Designing a minibinder against SarZ

How does a small helical protein hold on to a surface where greasy side chains lie right beside charged ones? It has to cover the nonpolar atoms without stripping water from charges that it cannot pair. That was the problem posed by this site on the HTH-type transcriptional regulator SarZ, where strands carrying methionine, leucine and isoleucine ran alongside helices rich in acidic and basic residues. Every structure and outcome described here was computed, and no binding was measured.

The target sequence was: MSSQHPHLTDQLCFAIYNSNRLLNQFYKKSLSPFGLTYTQYLVLLALWEKNGQSLQALGQKLNLASNTLTPLLRRLEDKGLLMRLRPEKDQRQLIVQLTDRGEKLQEEVEKVLNSCLSEVTFFSADKLRDMIKDQQDLAKALKEQN

The starting minibinder was: MSEEKQDRVYEAAADVLGEKIMSRRTFKRKFRRLPRVYDEGDADSLIRTLRRVLRFYGRLEEFERALAEVLGE

Backbone model:
Amino acid sequence: MSSQHPHLTDQLCFAIYNSNRLLNQFYKKSLSPFGLTYTQYLVLLALWEKNGQSLQALGQKLNLASNTLTPLLRRLEDKGLLMRLRPEKDQRQLIVQLTDRGEKLQEEVEKVLNSCLSEVTFFSADKLRDMIKDQQDLAKALKEQN
Amino acid sequence: MSEEKQDRVYEAAADVLGEKIMSRRTFKRKFRRLPRVYDEGDADSLIRTLRRVLRFYGRLEEFERALAEVLGE
Repeated sequence: MSSQHPHLTDQLCFAIYNSNRLLNQFYKKSLSPFGLTYTQYLVLLALWEKNGQSLQALGQKLNLASNTLTPLLRRLEDKGLLMRLRPEKDQRQLIVQLTDRGEKLQEEVEKVLNSCLSEVTFFSADKLRDMIKDQQDLAKALKEQN
Repeated sequence: MSEEKQDRVYEAAADVLGEKIMSRRTFKRKFRRLPRVYDEGDADSLIRTLRRVLRFYGRLEEFERALAEVLGE
């Protein structure tokens, strides 16, 4: 780092901002054959990890407000990838479940994306794991301040 | 699978759920997209999706019996 005036590229905030923006663009292009936005993909990632989550749990996991998440779920439901079901015992609760097509989509998407970052970045699996860890540590620290 | 047979599978799911769990109107509203997004080659995918719904509501065994009748046992 410069000892006088840090350049824009020396700023962590810009590195995160720019990486996030470019990552969004990368996934938008890669997900285009599936008709998915990047945010829709993140919803699917959460459901592929744990199916049958409540709207509230998904919102907490993805750090998305209900007014943002509800239209995303509606569009995914309209595409036949998930269903929003109300339990018989509690009609106020909304449980999000993948359809068979939504579950099978994971493998199709992973075939296209599984190596995408590794191939374009040439990062090793160890480096990717460390980068993810650092981002998780940062997010945890910031969540404690907010 | 023919469109008629898909309709019968779809109706069987609605019948098994029954009005107390999900009215016919609500079922059609919630799941009207499933037949449209599955082509004839995806009939098994439609059935597996309906199994997920019926399992969620604890009615899977009833649905399996109804399916056997619709599909020619």

The binder met the target mainly through its second and third helices. Its Phe31, Thr49 and Val53 gathered around target Met83, and its Phe56 lay across target Leu85, Arg86, Pro87 and Ile95. Salt bridges ran to the target's Glu77, Asp78, Asp100, Arg101 and Glu103. A script made each variant by applying swaps to the baseline, meaning the best design up to that point.

The first variant combined R33M in helix 2 with R52Q in helix 3, and it was predicted to bind better. Binder Arg33 had formed a salt bridge with target Asp78, whereas methionine rested against both Glu77 and Asp78. Binder Arg52 had paired with target Asp100 and Glu103, whereas glutamine hydrogen-bonded to Glu103 and the backbone of Leu98. Meanwhile, binder Arg32 took over the bridge to Asp78, and binder Val37 settled against target Arg101. Neutral side chains could evidently serve beside these acids, though neither swap could be credited alone. Both entered the baseline.

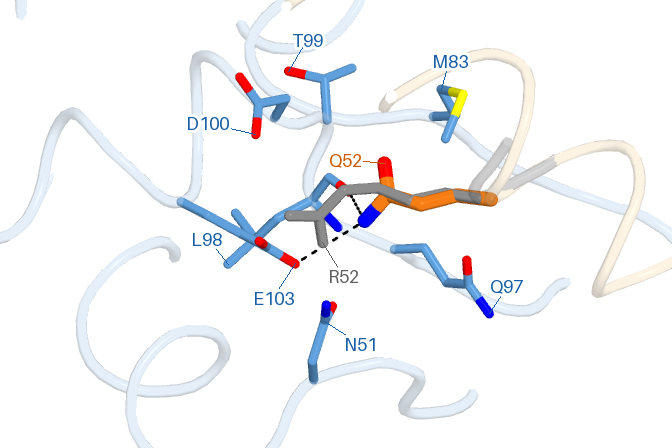
R52Q is shown with target Leu98, Thr99, Asp100 and Glu103, with the old side chain gray, the new one orange and the target residues blue. Dashes in these pictures mark polar contacts in a single prediction; the discussion ignores those that don't recur across predictions.

Next came M22Q, in a binder loop, which was predicted to bind far worse. Neither methionine nor glutamine kept any lasting contact with the target. Yet in helix 2, Phe31 let go of target Leu85, and Arg32 and Met33 both left target Asp78. Perhaps the methionine supported the binder's own fold in a way that a polar amide could not.

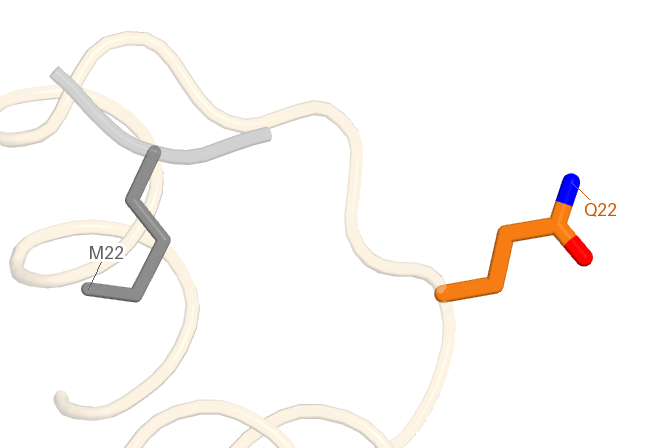
M22Q is shown with the old binder laid onto the new pose and no target residue near enough to draw.

A variant carrying Y38K in helix 2 and D42H in the following loop was predicted to bind worse. The tyrosine had leaned on target Arg101, while lysine found no partner, and binder Val37 also stopped leaning on that arginine. Position 42 was by then out of contact with either side chain. An aromatic ring is a plausible neighbour for arginine and another positive charge is a poor one, but the swaps were not separated.

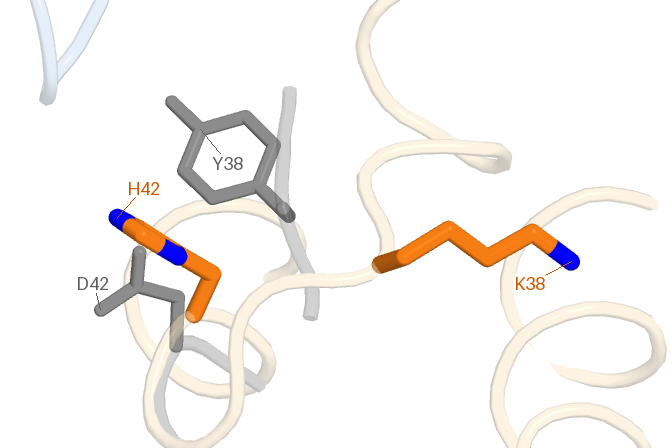
Y38K and D42H appear with the old binder superimposed on the new pose and no target residue within drawing range.

With K30Y, in helix 2, the design was predicted to bind worse. Lysine had made a salt bridge with target Glu77 and a hydrogen bond to the backbone of target Arg84. Tyrosine made neither and only grazed target Arg86, so the ring seemed a poor substitute for a flexible, charged arm.

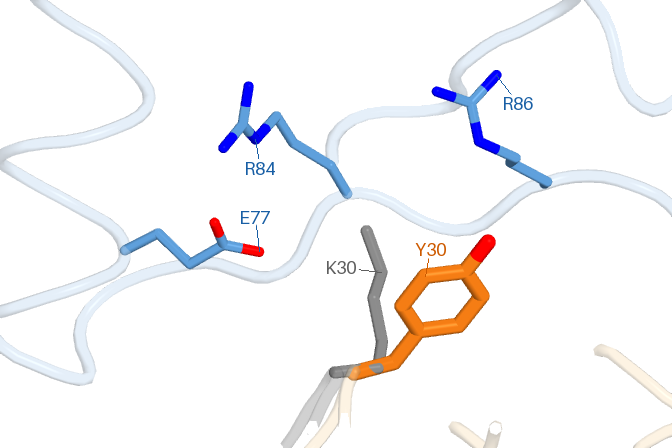
K30Y is shown beside target Glu77, Arg84 and Arg86.

Putting M22Q and K30Y together gave a variant predicted to bind far worse. Residue 22 remained away from the target, and Tyr30 now lay against target Glu77 and Met83. Binder Arg29 gained bridges to target Glu77 and Asp78 but approached the like charge of Arg84. Binder Arg32 lost its bridge, and Phe31 came off target Met83 and Leu85. The new ion pairs apparently did not make up for what was lost.

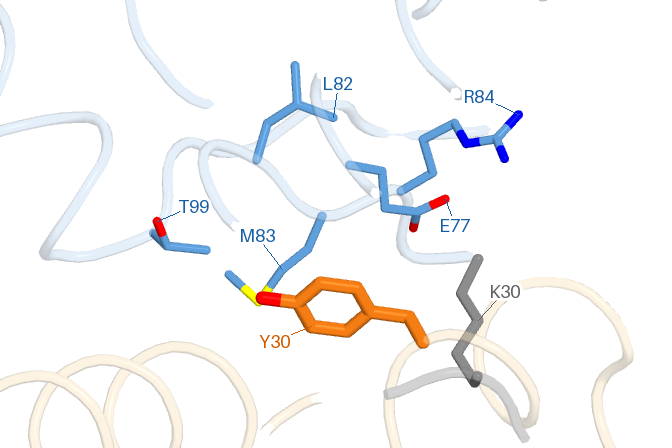
K30Y is shown among target Glu77, Leu82, Met83, Arg84 and Thr99.

The swap Q6F, in helix 1, left predicted binding about the same. Neither side chain engaged the target, so the added ring covered nothing there. Binder Tyr38 picked up a hydrogen bond to the backbone of target Arg101 without evident benefit, and the swap was not kept.

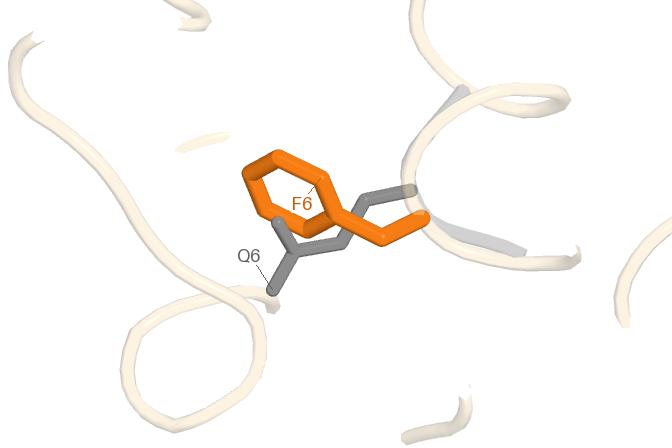
Q6F is shown with no target residue close enough to draw.

The pair R32K and Y38W, both in helix 2, was predicted to bind worse. Each swap preserved a chemical class, but lysine did not keep the arginine's bridge to target Asp78, and tryptophan did not keep the tyrosine's contact with target Arg101. Reach and shape probably mattered, although the cost could not be divided between the two.

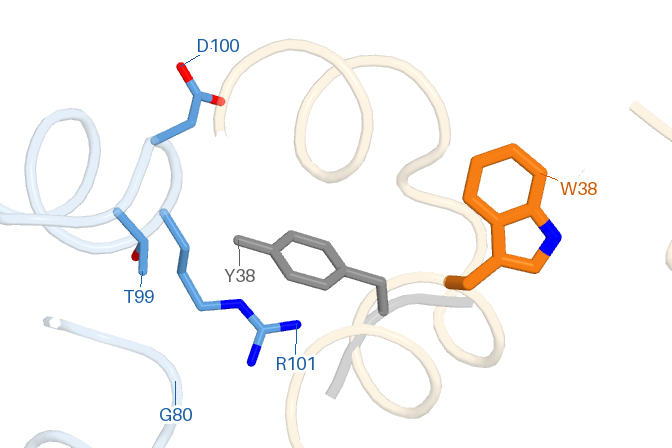
Y38W is shown near target Gly80, Thr99, Asp100 and Arg101.

Position 52 changed again with Q52I, and this variant was predicted to bind better. The glutamine's hydrogen bonds to target Leu98 and Glu103 gave way to close contact between isoleucine and target Gln97 and Thr99. Exposed hydrogen bonds compete with water and often yield little, so a branched hydrocarbon against the carbon atoms of those polar residues may have been the better bargain. Ile52 joined Met33 in the baseline.

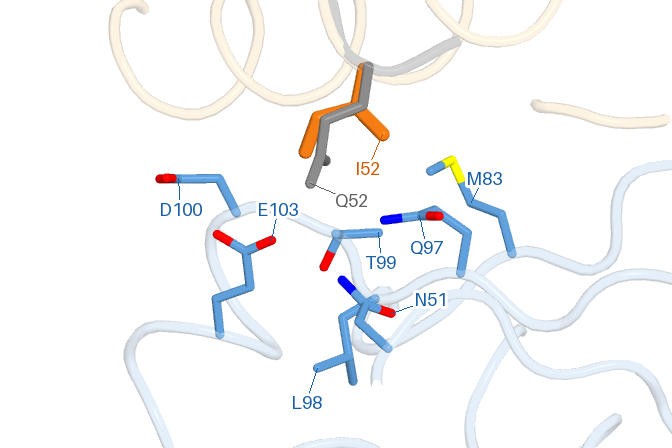
Q52I is shown with target Gln97, Leu98, Thr99 and Glu103 among its neighbours.

On that baseline, the loop swap K20R together with K30Y was predicted to bind worse. Binder Lys20 had brushed target Glu88, and arginine lost that touch. Lys30, which in this baseline lay against target Leu85 and bonded to the Arg84 backbone, became a tyrosine that kept the backbone bond, touched target Met83 and hydrogen-bonded to Glu77. That looked attractive locally, but binder Phe31 lost target Leu85 and binder Val37 lost target Arg101, which suggested that the ring was accommodated at its neighbours' expense.

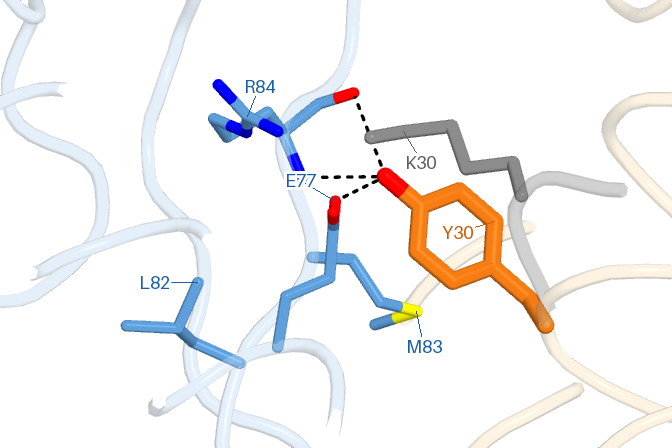
K30Y is shown by target Glu77, Met83 and Arg84, with the old binder laid onto the new pose.

When M22Q was applied alone to the Ile52 baseline, it was predicted to bind far worse. Residue 22 again stayed clear of the target, and binder Lys20 even gained a salt bridge to target Glu88. The contacts did not explain this result.

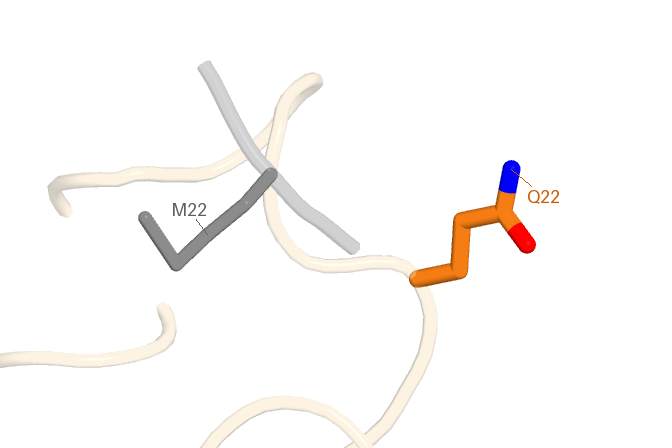
M22Q appears with the old binder overlaid on the new pose and no target residue in drawing range.

By itself, K20R made essentially no difference to predicted binding. Arginine skimmed target Glu88 just as lysine had, and either positive side chain seemed adequate for so marginal a contact. The baseline kept its lysine.

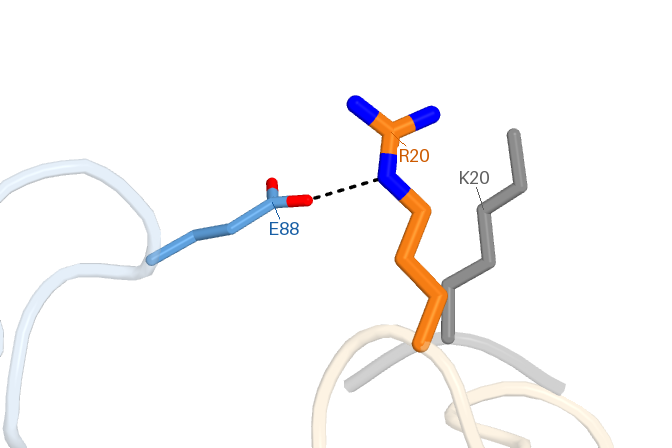
K20R is shown beside target Glu88.

Combining Y10F in helix 1 with M22Q produced a design predicted to bind far worse. Neither position held on to the target before or after, so the interface offered no explanation. The outcome resembled that of M22Q alone and said little about removing the tyrosine's hydroxyl.

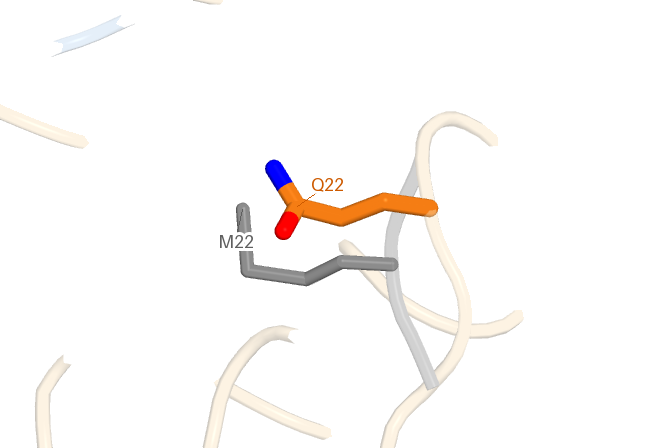
M22Q is shown without target residues, none being near enough to draw.

The pairing of M22Q and K30Y returned, now alongside Ile52, and was predicted to bind far worse. Gln22 had no target partner, while Tyr30 traded the lysine's contacts with target Arg84 and Leu85 for Glu77 and Met83. Binder Arg24, Phe27 and Arg29 found target Gln91, Leu85 and Asp78, respectively, but binder Phe31 left both Met83 and Leu85. Fresh contacts here probably signalled a shifted fit.

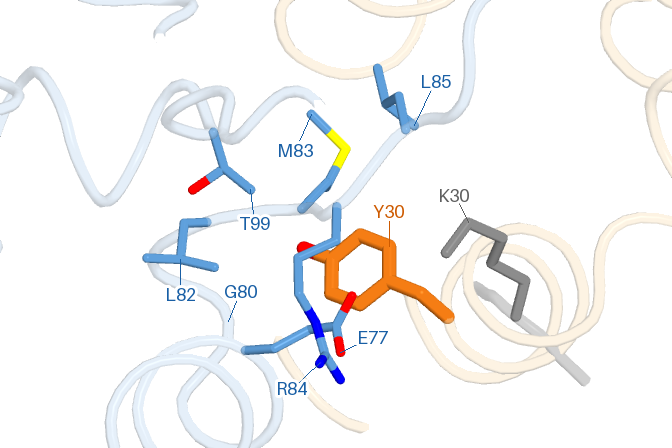
K30Y is shown with target residues including Glu77, Met83, Arg84 and Leu85.

Then K30Y was made alone on this baseline, and it too was predicted to bind far worse. Tyrosine kept the bond to the target's Arg84 backbone, added one to Glu77 and lay against Met83. However, binder Phe31 lost target Met83 and Leu85, and the backbone of binder Val37 lost its bond to target Arg101. Competition with Phe31 might have contributed here, but tyrosine had also hurt earlier without displacing it, so that could not be the whole reason.

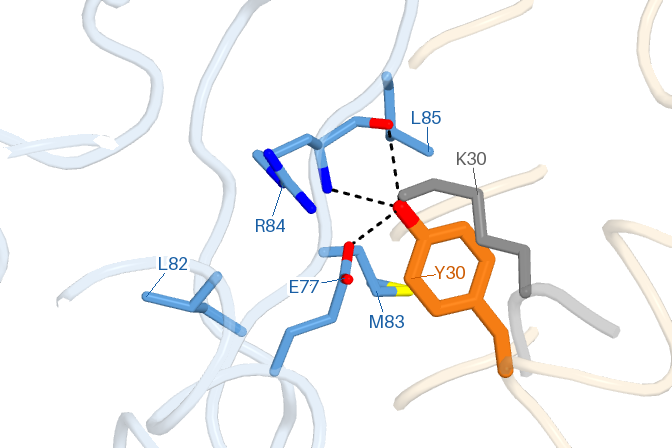
K30Y appears near target Glu77, Met83, Arg84 and Leu85, with the old binder superimposed on the new pose.

For V53I, in helix 3, predicted binding was about unchanged. Both side chains rested on target Met83. There seemed to be room for an extra carbon but no reward for it, and valine stayed.

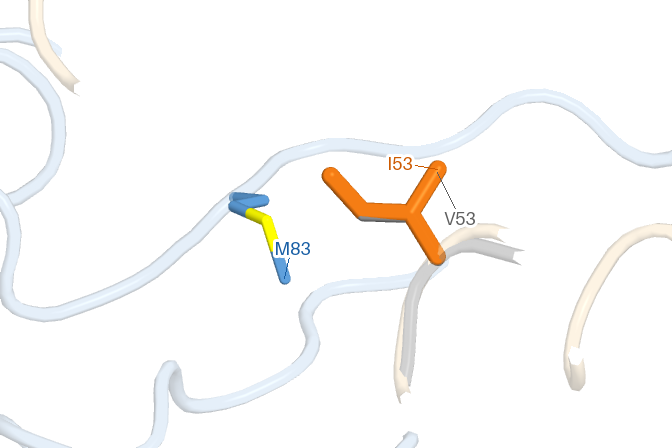
V53I is shown against target Met83.

A variant with two loop swaps, K20R and M22Q, was predicted to bind far worse. Residue 20 still only grazed target Glu88, residue 22 remained out of contact, and binder Val37 no longer nestled against target Arg101. Since K20R alone had been neutral and M22Q alone very costly, the glutamine was the likely cause.

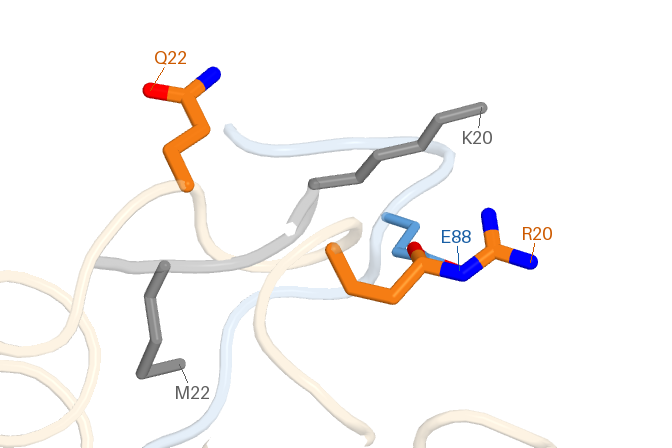
K20R and M22Q are shown with target Glu88.

Lengthening an acid in helix 1 with D15E gave a design predicted to bind worse. Neither aspartate nor glutamate engaged the target, and binder Lys30 actually regained its salt bridge to target Glu77. The contacts left the decline unexplained, and the swap was dropped.

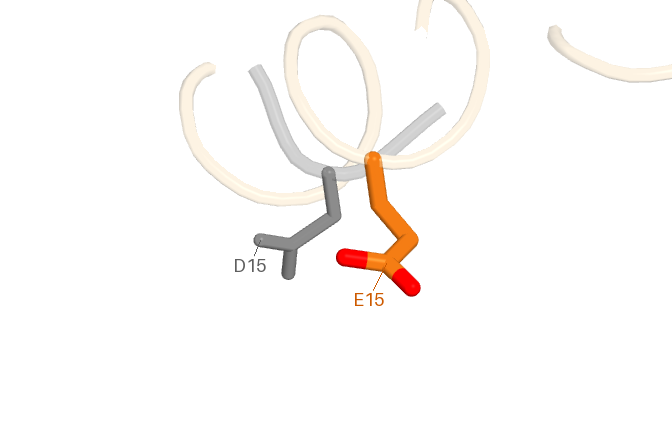
D15E is shown with no target residue sufficiently close to draw.

The best design overall was therefore the Q52I variant, which differed from the start by R33M and R52I. It was predicted to bind far better than the starting minibinder, and its interface was modelled with confidence.

Its sequence was: MSEEKQDRVYEAAADVLGEKIMSRRTFKRKFRMLPRVYDEGDADSLIRTLRIVLRFYGRLEEFERALAEVLGE

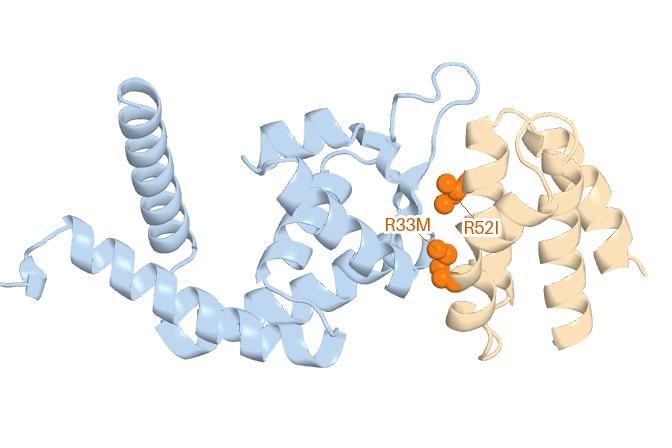
The whole final complex is shown with the target pale blue, the binder pale orange and the side chains changed by R33M and R52I as orange spheres.

What the predictions favored for this target was a nonpolar centre over its strands. Binder Phe31, Thr49 and Val53 covered target Met83, with isoleucine equally acceptable at 53, while Phe31 and Phe56 covered target Leu85. Binder Lys30, Thr49 and Tyr57 added hydrogen bonds to the target's backbone. Several of these positions were never varied, so their importance rested on the modelled contacts alone. At position 52, beside target Gln97 and Thr99, isoleucine was preferred to glutamine.

Around that centre, the favored design paired binder Arg32 with target Asp78, and binder Arg48 and Ser45 with target Asp100. It set Met33 against target Glu77, and Val37 and Tyr38 against target Arg101, although the preferences at 32, 33 and 38 came only from paired swaps. The predictions argued against tyrosine at binder position 30, even when it made appealing contacts of its own. Away from the interface, they favored aspartate over glutamate at 15 and, strongly, methionine over glutamine at 22, so a residue that never touched the target was not necessarily free to change.